User: The target is an ImmA/IrrE family metallo-endopeptidase from Selenomonas.

Target sequence: MDIRKKVQQLIRRHGTNNPERLARTMGINVIYIDLGGSVYGTYLKYKRVKTILIDAERTPEHLRRFVLAHELGHAVCTPDANTSWISAYTLALNTDRIEREANTFAVELLLPDSFIRENEGCSIYQLARLRGVPEGLVELKGIA

Starting minibinder: SSEAARIAKRLEGLLERLKKAGVDEALEILKDFREAVEGFSQDLAREMQEGIDGLQYFKSKGEYENALIVANIVARYVIHLIKEAAAQ

Predicted structure:
């Protein structure tokens, strides 16, 4: 799957790059609950409904958008992978193909080409900080 | 419902034990979760079984922290679903 093109298609189709709005319009259930501290979020299917769980207690506020975008990447790229999850450790290491695809999805969603063009005076790292993209994942952004 | 509320209270007790458990005890606790919900909802029992299978997968690979993470996630999610049922 060409993840960058898929993200661009979703943004055009749904009129938004906001991951919470996108999940809502795609019929994906987003639930904020206490996940006990080890993970920031996870993706699963329950009764054939795609569901994203976001940790309500310990996920840093500046990362919550990225975490949701990452799990949305699982819902789109690997919809049948029920044990996919994200933590501070997995954000630092991008070695699993499934996790790399979800991270690429999130980076392309939060840093769309139009946002970069509209802000030519800012470095990509400044823009990533504004959108909650971890610095170590910025290199996943594709070339326009 | 009052049945869902009673199950939720039992599961909260099991969760408190799970927070302190190693992988082998966590497996037994998840089996207790499954037993507690199977008479109420086959869907929840199936969800618990998927969590049990995930725990055993990571245990078989020697990834004990990941096994405990799976157990924690599924337990909390099932408790959430039961509490939603109790509120209806």
């Amino acid at each position: 799957m060409d993840i960058r093109k898929k993200v661009q298609q979703l943004i055009r189709r749904h009129g938004t790059n906001n991951p919470e709005r996108l999940a809502r319009t795609m019929g994906i259930n987003v639930i904020y609950i206490d996940l006990g501290g080890s993970v920031y979020g996870t993706y699963l299917k329950y009764k054939r409904v795609k569901t994203i769980l976001i940790d309500a207690e310990r996920t840093p506020e500046h990362l919550r958008r990225f975490v949701l975008a990452h799990e949305l990447g699982h819902a789109v790229c690997t919809p049948d992978a029920n044990t996919s999850w994200i933590s501070a450790y997995t954000l630092a290491l991008n070695t699993d193909r499934i996790e790399r695809e979800a991270n690429t999805f999130a980076v392309e969603l939060l840093l769309p080409d139009s946002f970069i063009r509209e802000n030519e005076g800012c470095s990509i790292y400044q823009l990533a900080r504004l959108r909650g993209v971890p610095e170590g994942l910025v290199e996943l952004k594709g070339i326009a | 419902s009052s049945e869902a509320a009673r199950i939720a209270k039992r599961l909260e007790g099991l969760l408190e034990r799970l927070k302190k458990a190693g992988v082998d005890e966590a497996l037994e606790i998840l089996k207790d979760f499954r037993e507690a919900v199977e008479g109420f909802s086959q869907d929840l029992a199936r969800e618990m079984q998927e969590g049990i299978d995930g725990l055993q997968y990571f245990k078989s690979k020697g990834e004990y922290e990941n096994a405990l993470i799976v157990a924690n996630i599924v337990a909390r999610y099932v408790i959430h679903l039961i509490k939603e049922a109790a509120a209806q």

All structures and changes in binding here are predicted, not measured.

The first step is V to Y at position 74 of the binder, where valine has no steady target contact. Is it favourable or unfavourable?

Expert: Neither; it looks neutral in the prediction. The tyrosine reaches target L44 from helix 4, but the binder shifts, and contacts lost elsewhere may offset the gains. The start remains the working design.

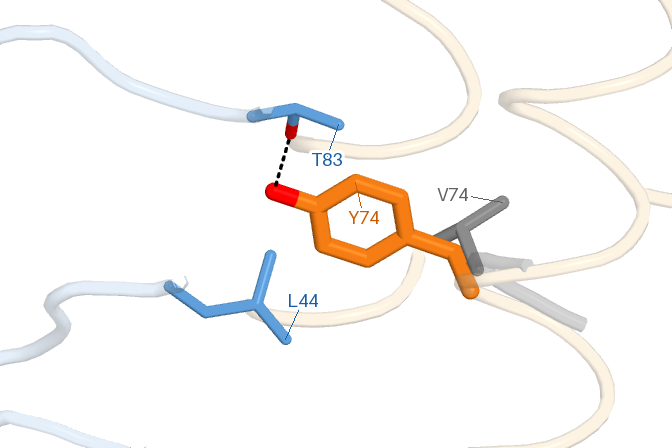
V to Y at position 74, with the old side chain gray, the new one orange, and target L44 and T83 blue. Here and below, any dashes link polar atoms that lie close in one sampled model; only those that persist from model to model count as bonds in the text.

User: Binder N66 only grazes target W85. Before I order N to T at position 66, does it hurt binding?

Expert: No, it's predicted to be essentially neutral. Threonine meets target L93 instead, apparently an even trade, and is not kept.

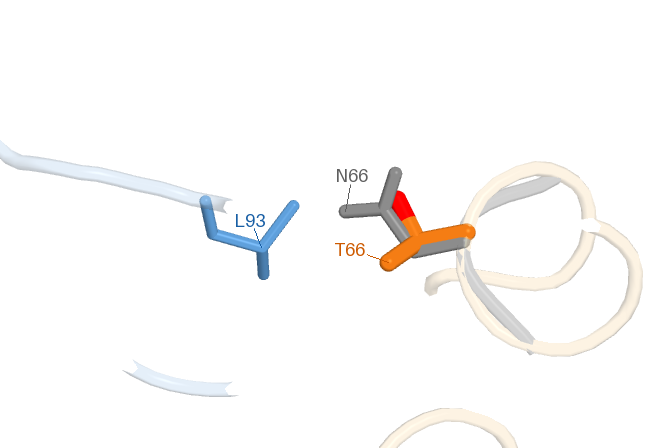
N to T at position 66 near target L93, with the old binder overlaid on the new pose.

User: In helix 3, L44 rests against target Y46. What follows from L to W at position 44?

Expert: Decline, and a large predicted one. No reliable binding arrangement emerges, perhaps because tryptophan is too bulky here.

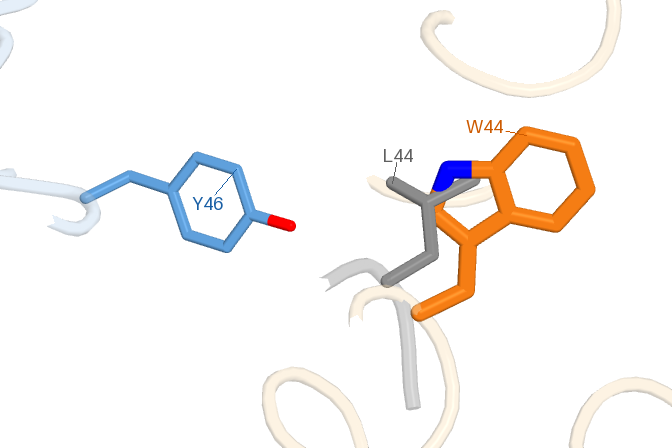
L to W at position 44, beside target Y46.

User: Binder I73 sits against target V39 and T42. Is I to E at position 73 favourable or unfavourable?

Expert: Strongly unfavourable in the prediction, with no convincing complex. Burying a charge against this largely nonpolar patch is probably costly.

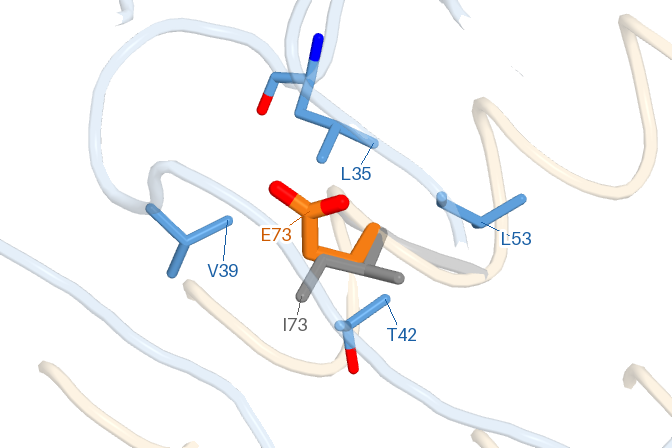
I to E at position 73, overlaid on the earlier pose, with target L35, V39, T42 and L53.

User: Binder E47 touches target Y46. Does E to D at position 47 hurt when paired with I to G at position 73, over that same patch?

Expert: Yes, predicted binding suffers badly, and the binder's placement becomes uncertain. Glycine removes the packing side chain and tends to weaken helices, though the two replacements' effects cannot be separated.

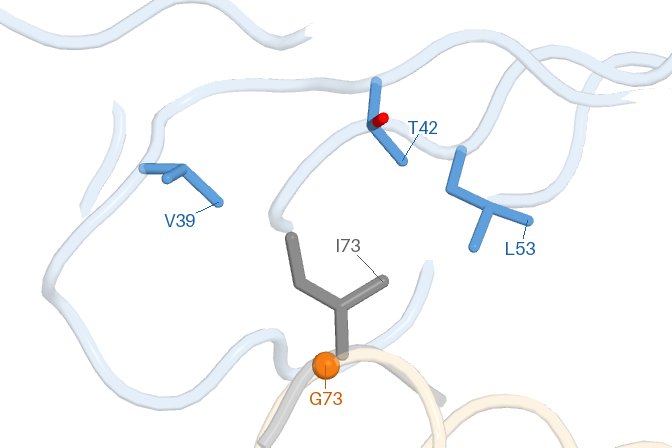
I to G at position 73, overlaid on the earlier pose, with target V39, T42 and L53.

User: What is the verdict on I to F at position 73, again facing target V39 and T42?

Expert: Decline, predicted to be steep. The binder finds no dependable position, suggesting that this site demands the right shape as well as hydrophobicity.

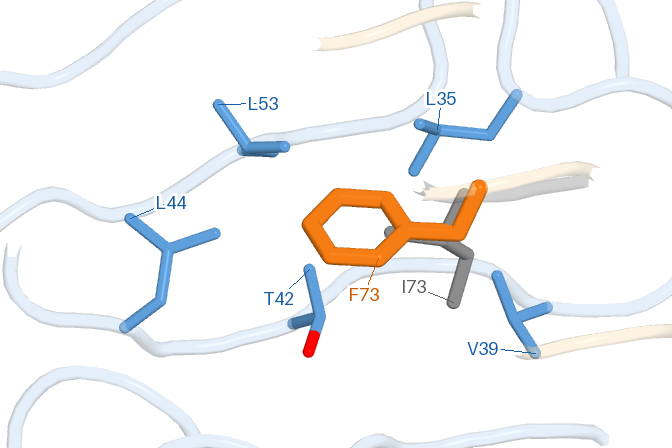
I to F at position 73, overlaid on the earlier pose, with target L35, V39, T42, L44 and L53.

User: Back at the glutamate against target Y46, is E to L at position 47 favourable or unfavourable?

Expert: Favourable, by prediction. Leucine touches both Y46 and W85 of the target, and binder D43 gains a backbone hydrogen bond with Y46, though binder Y77 loses touch with that ring. A nonpolar side chain probably suits these aromatic neighbours better than a charge. This becomes the working design.

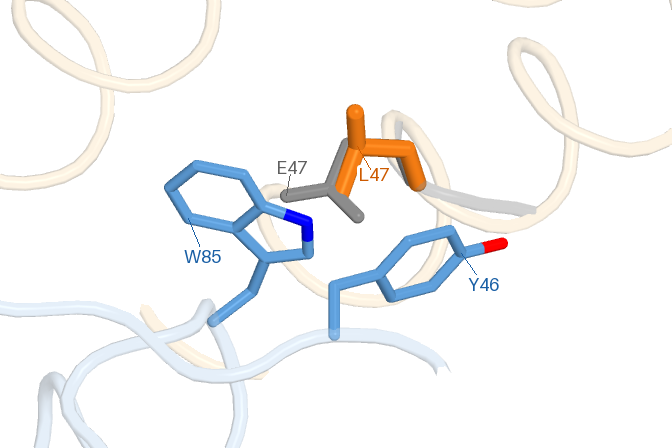
E to L at position 47 near target Y46 and W85, with the old binder overlaid on the new pose.

User: Now L47 touches target Y46 and W85, and V74 also touches W85. Do L to I at position 47 and V to Y at position 74 together hurt binding?

Expert: No, they are actually predicted to help, and both carry forward. The binder shifts, with I47 still against target Y46 and Y74 brushing target L44. Binder D43 trades its backbone hydrogen bond for another to Y46, binder R46 meets that ring, and binder Y77 reaches target T51. The new seating may explain the gain, but neither replacement can take sole credit.

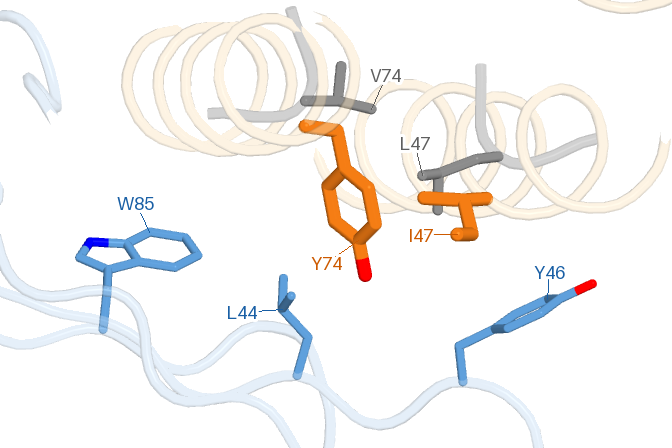
L to I at position 47 and V to Y at position 74, with target L44, Y46 and W85.

User: Binder Y77 lies across target L44, T51 and L53. Give me a verdict on Y to Q at position 77.

Expert: Decline, a severe one in the prediction, leaving no trustworthy arrangement. Glutamine probably cannot cover these strand residues as the broad ring does.

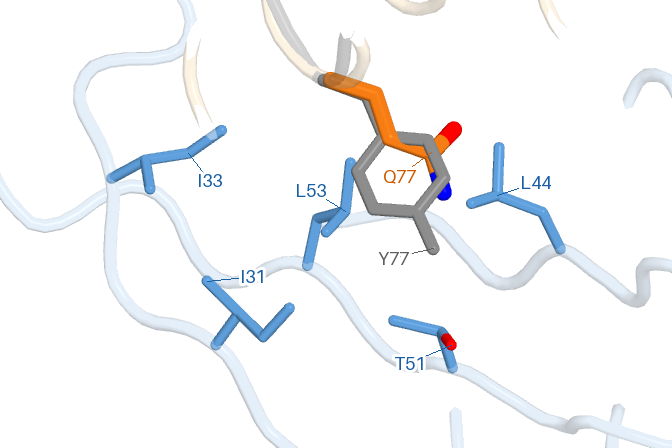
Y to Q at position 77, overlaid on the earlier pose, with target I31, I33, L44, T51 and L53.

User: Binder I47 leans on target Y46. Is I to S at position 47 favourable or unfavourable?

Expert: Very unfavourable, as modelled. Serine hardly reaches Y46 and is likely too small and polar to replace isoleucine's packing.

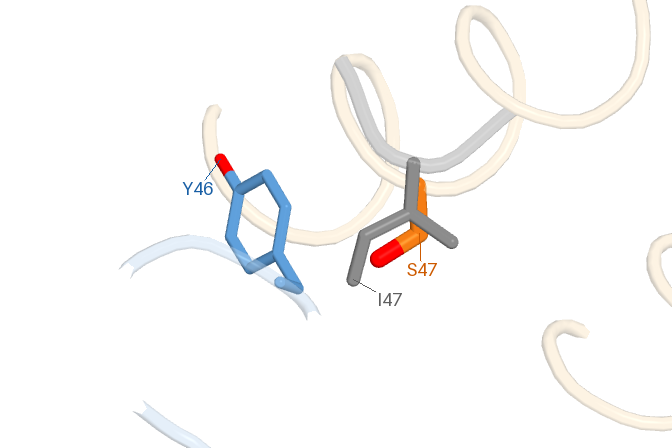
I to S at position 47, beside target Y46.

User: Binder R76 forms a salt bridge with target D34, hydrogen-bonds to its backbone and touches target L35. Before I order R to K at position 76, does it hurt?

Expert: Yes, predicted binding suffers greatly. Lysine keeps the backbone bond but loses the salt bridge and the L35 contact. Arginine's longer, forked side chain seems necessary to make all three at once.

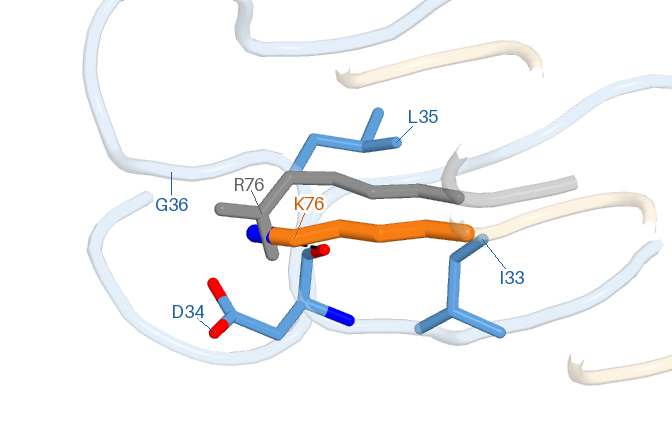
R to K at position 76, with target I33, D34, L35 and G36.

User: Returning to the tyrosine over target L44, T51 and L53, what word describes Y to H at position 77?

Expert: Decline, and the computed drop is large. The binder cannot be placed with confidence. Histidine's ring is probably too small and polar for this surface.

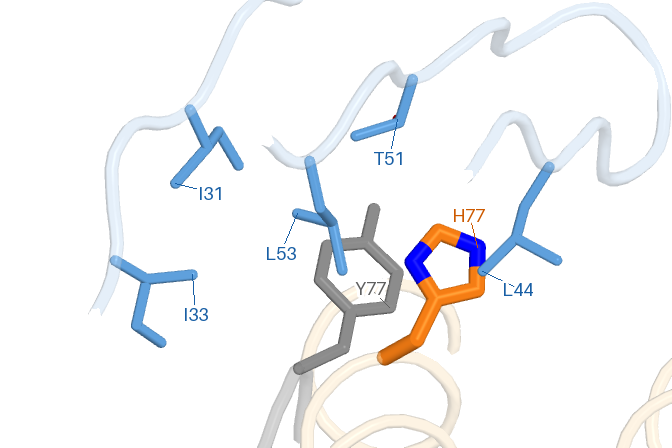
Y to H at position 77, with target I31, I33, L44, T51 and L53.

User: Is I to L at position 73, against target V39 and T42, favourable or unfavourable?

Expert: Unfavourable in the prediction, though less so than the earlier replacements here. Leucine keeps both contacts and adds target L35, but the binder shifts. The contacts alone don't explain the loss; isoleucine's branching may simply fit better.

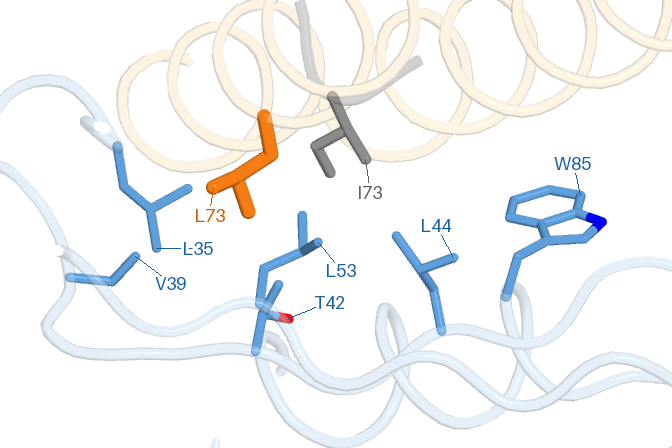
I to L at position 73, with target L35, V39, T42, L44, L53 and W85.

User: Binder E50 only skims target K45, Y46 and N82. Does E to R at position 50 hurt binding?

Expert: Yes, modelled binding suffers heavily, and no clear complex emerges. Reversing the charge near target K45 may turn attraction into repulsion.

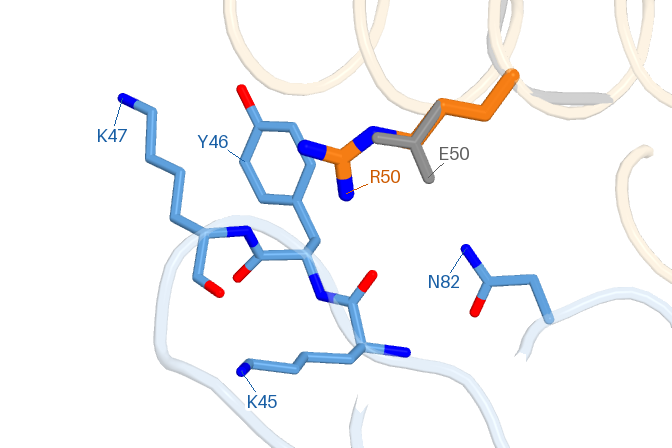
E to R at position 50, overlaid on the earlier pose, with target K45, Y46, K47 and N82.

User: Binder N72 hydrogen-bonds to the backbone of target L35. What is the effect of N to Q at position 72?

Expert: None, to judge by the prediction. Glutamine loses the bond and just brushes target G36, so that bond may matter little. The working design keeps asparagine.

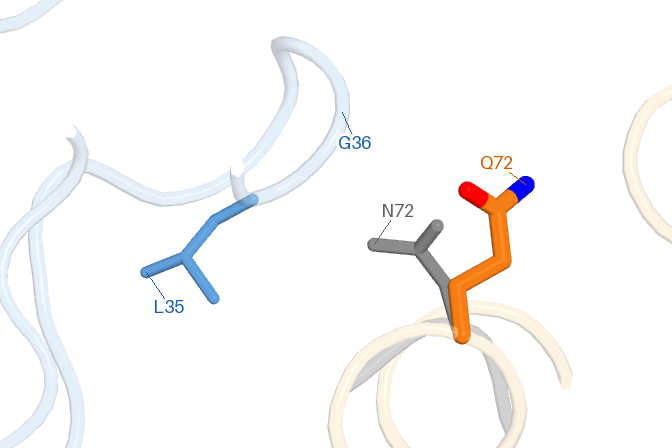
N to Q at position 72, with target L35 and G36.

User: In helix 3, Y57 makes no lasting target contact. Is Y to R at position 57 favourable or unfavourable?

Expert: Favourable, as computed, and it joins the working design. Arginine itself only grazes target N82, but binder Y74 now touches and hydrogen-bonds to target T83, and binder V70 meets target W85. The benefit may be indirect, through closer seating against this loop.

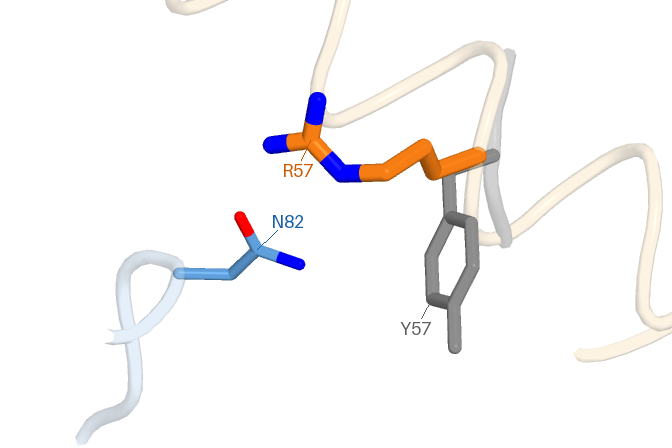
Y to R at position 57, near target N82.

User: Binder I69 and V70 both touch target W85. Before I order I to V at position 69 with V to I at position 70, does the pair hurt?

Expert: No, it's expected to be essentially neutral, and is not kept. V69 stays on target W85 while I70 meets target T83, so the loop appears to tolerate this small nonpolar exchange.

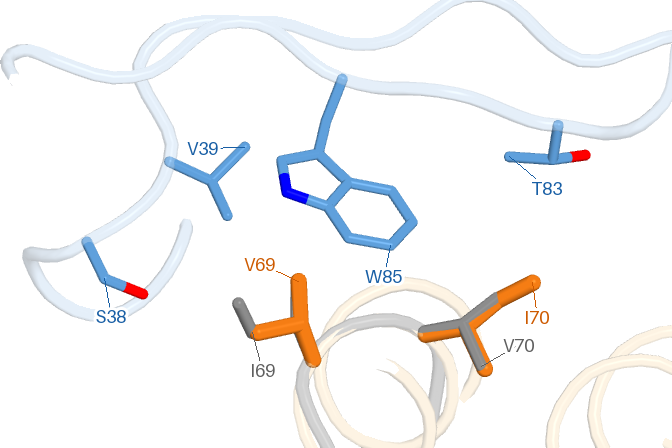
I to V at position 69 and V to I at position 70, with target S38, V39, T83 and W85.

User: Binder Y74 contacts target L44 and T83, hydrogen-bonding to the latter. A verdict on Y to S at position 74?

Expert: Decline, according to the prediction. Serine gives up those contacts and touches target W85, which binder F58, N66 and I69 leave. Tyrosine's reach seems useful in this setting, although introducing it into the starting design looks neutral.

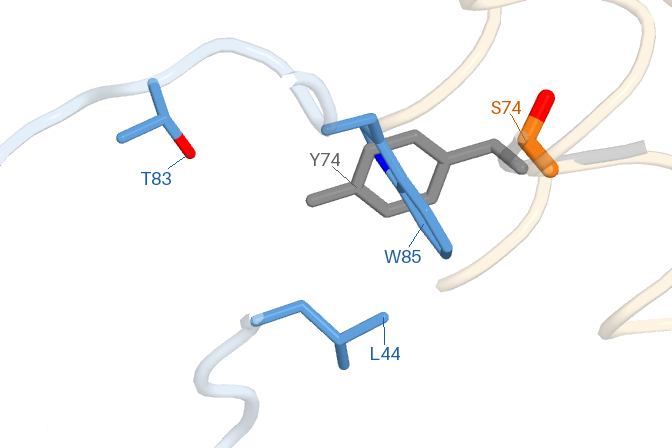
Y to S at position 74, with target L44, T83 and W85.

User: For the isoleucine against target Y46, is I to Y at position 47 favourable or unfavourable?

Expert: Sharply unfavourable in the prediction. Tyrosine still touches target Y46, but binder D43 loses its hydrogen bond and packing there, perhaps crowded out by the larger ring.

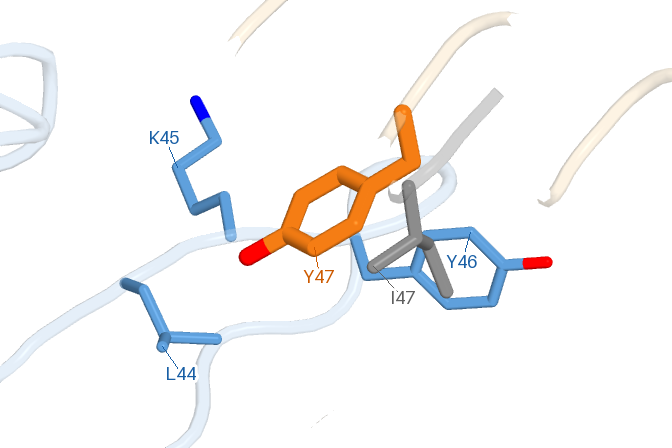
I to Y at position 47, with target L44, K45 and Y46.

User: Which design comes out best?

Expert: The working design, predicted to bind far better than the start and with a confidently modelled interface. It carries E to I at position 47, Y to R at position 57 and V to Y at position 74.

Final sequence: SSEAARIAKRLEGLLERLKKAGVDEALEILKDFREAVEGFSQDLARIMQEGIDGLQRFKSKGEYENALIVANIYARYVIHLIKEAAAQ

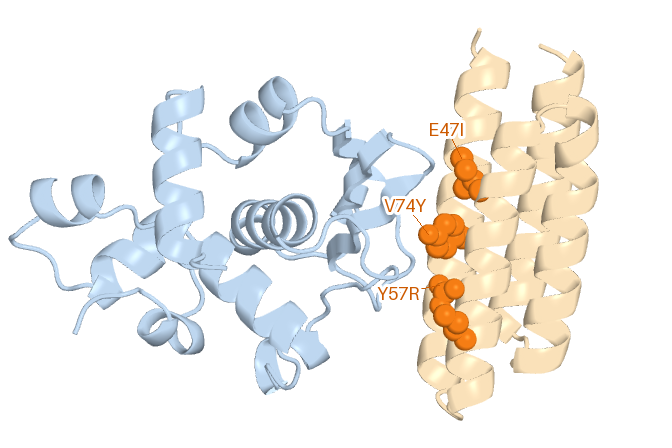
The whole final complex, with the target pale blue, the binder pale orange and side chains that differ from the start as orange spheres.

User: What does this target want from a binder?

Expert: The predictions favour closely fitted side chains along helix 4: isoleucine at 73 against target V39, T42 and W85, tyrosine at 77 across target L44, T51 and L53, and arginine at 76 for target D34. Tyrosine at 74 helps in the final setting, where it reaches target T83. Binder H80 covers target I31 and I33, but is untested.

On helix 3, they favour a medium aliphatic residue at 47 against target Y46, alongside the hydrogen bond from binder D43, with leucine at 44, glutamate at 50 and arginine at 57. Positions 66, 69, 70 and 72 tolerate the conservative replacements tried.

They disfavour bulky rings at 44, 47 or 73, serine at 47 or 74, smaller polar residues at 77, a negative charge at 73 and a positive one at 50. Even leucine at 73 or lysine at 76 weakens predicted binding, so similar chemistry appears insufficient without matching shape.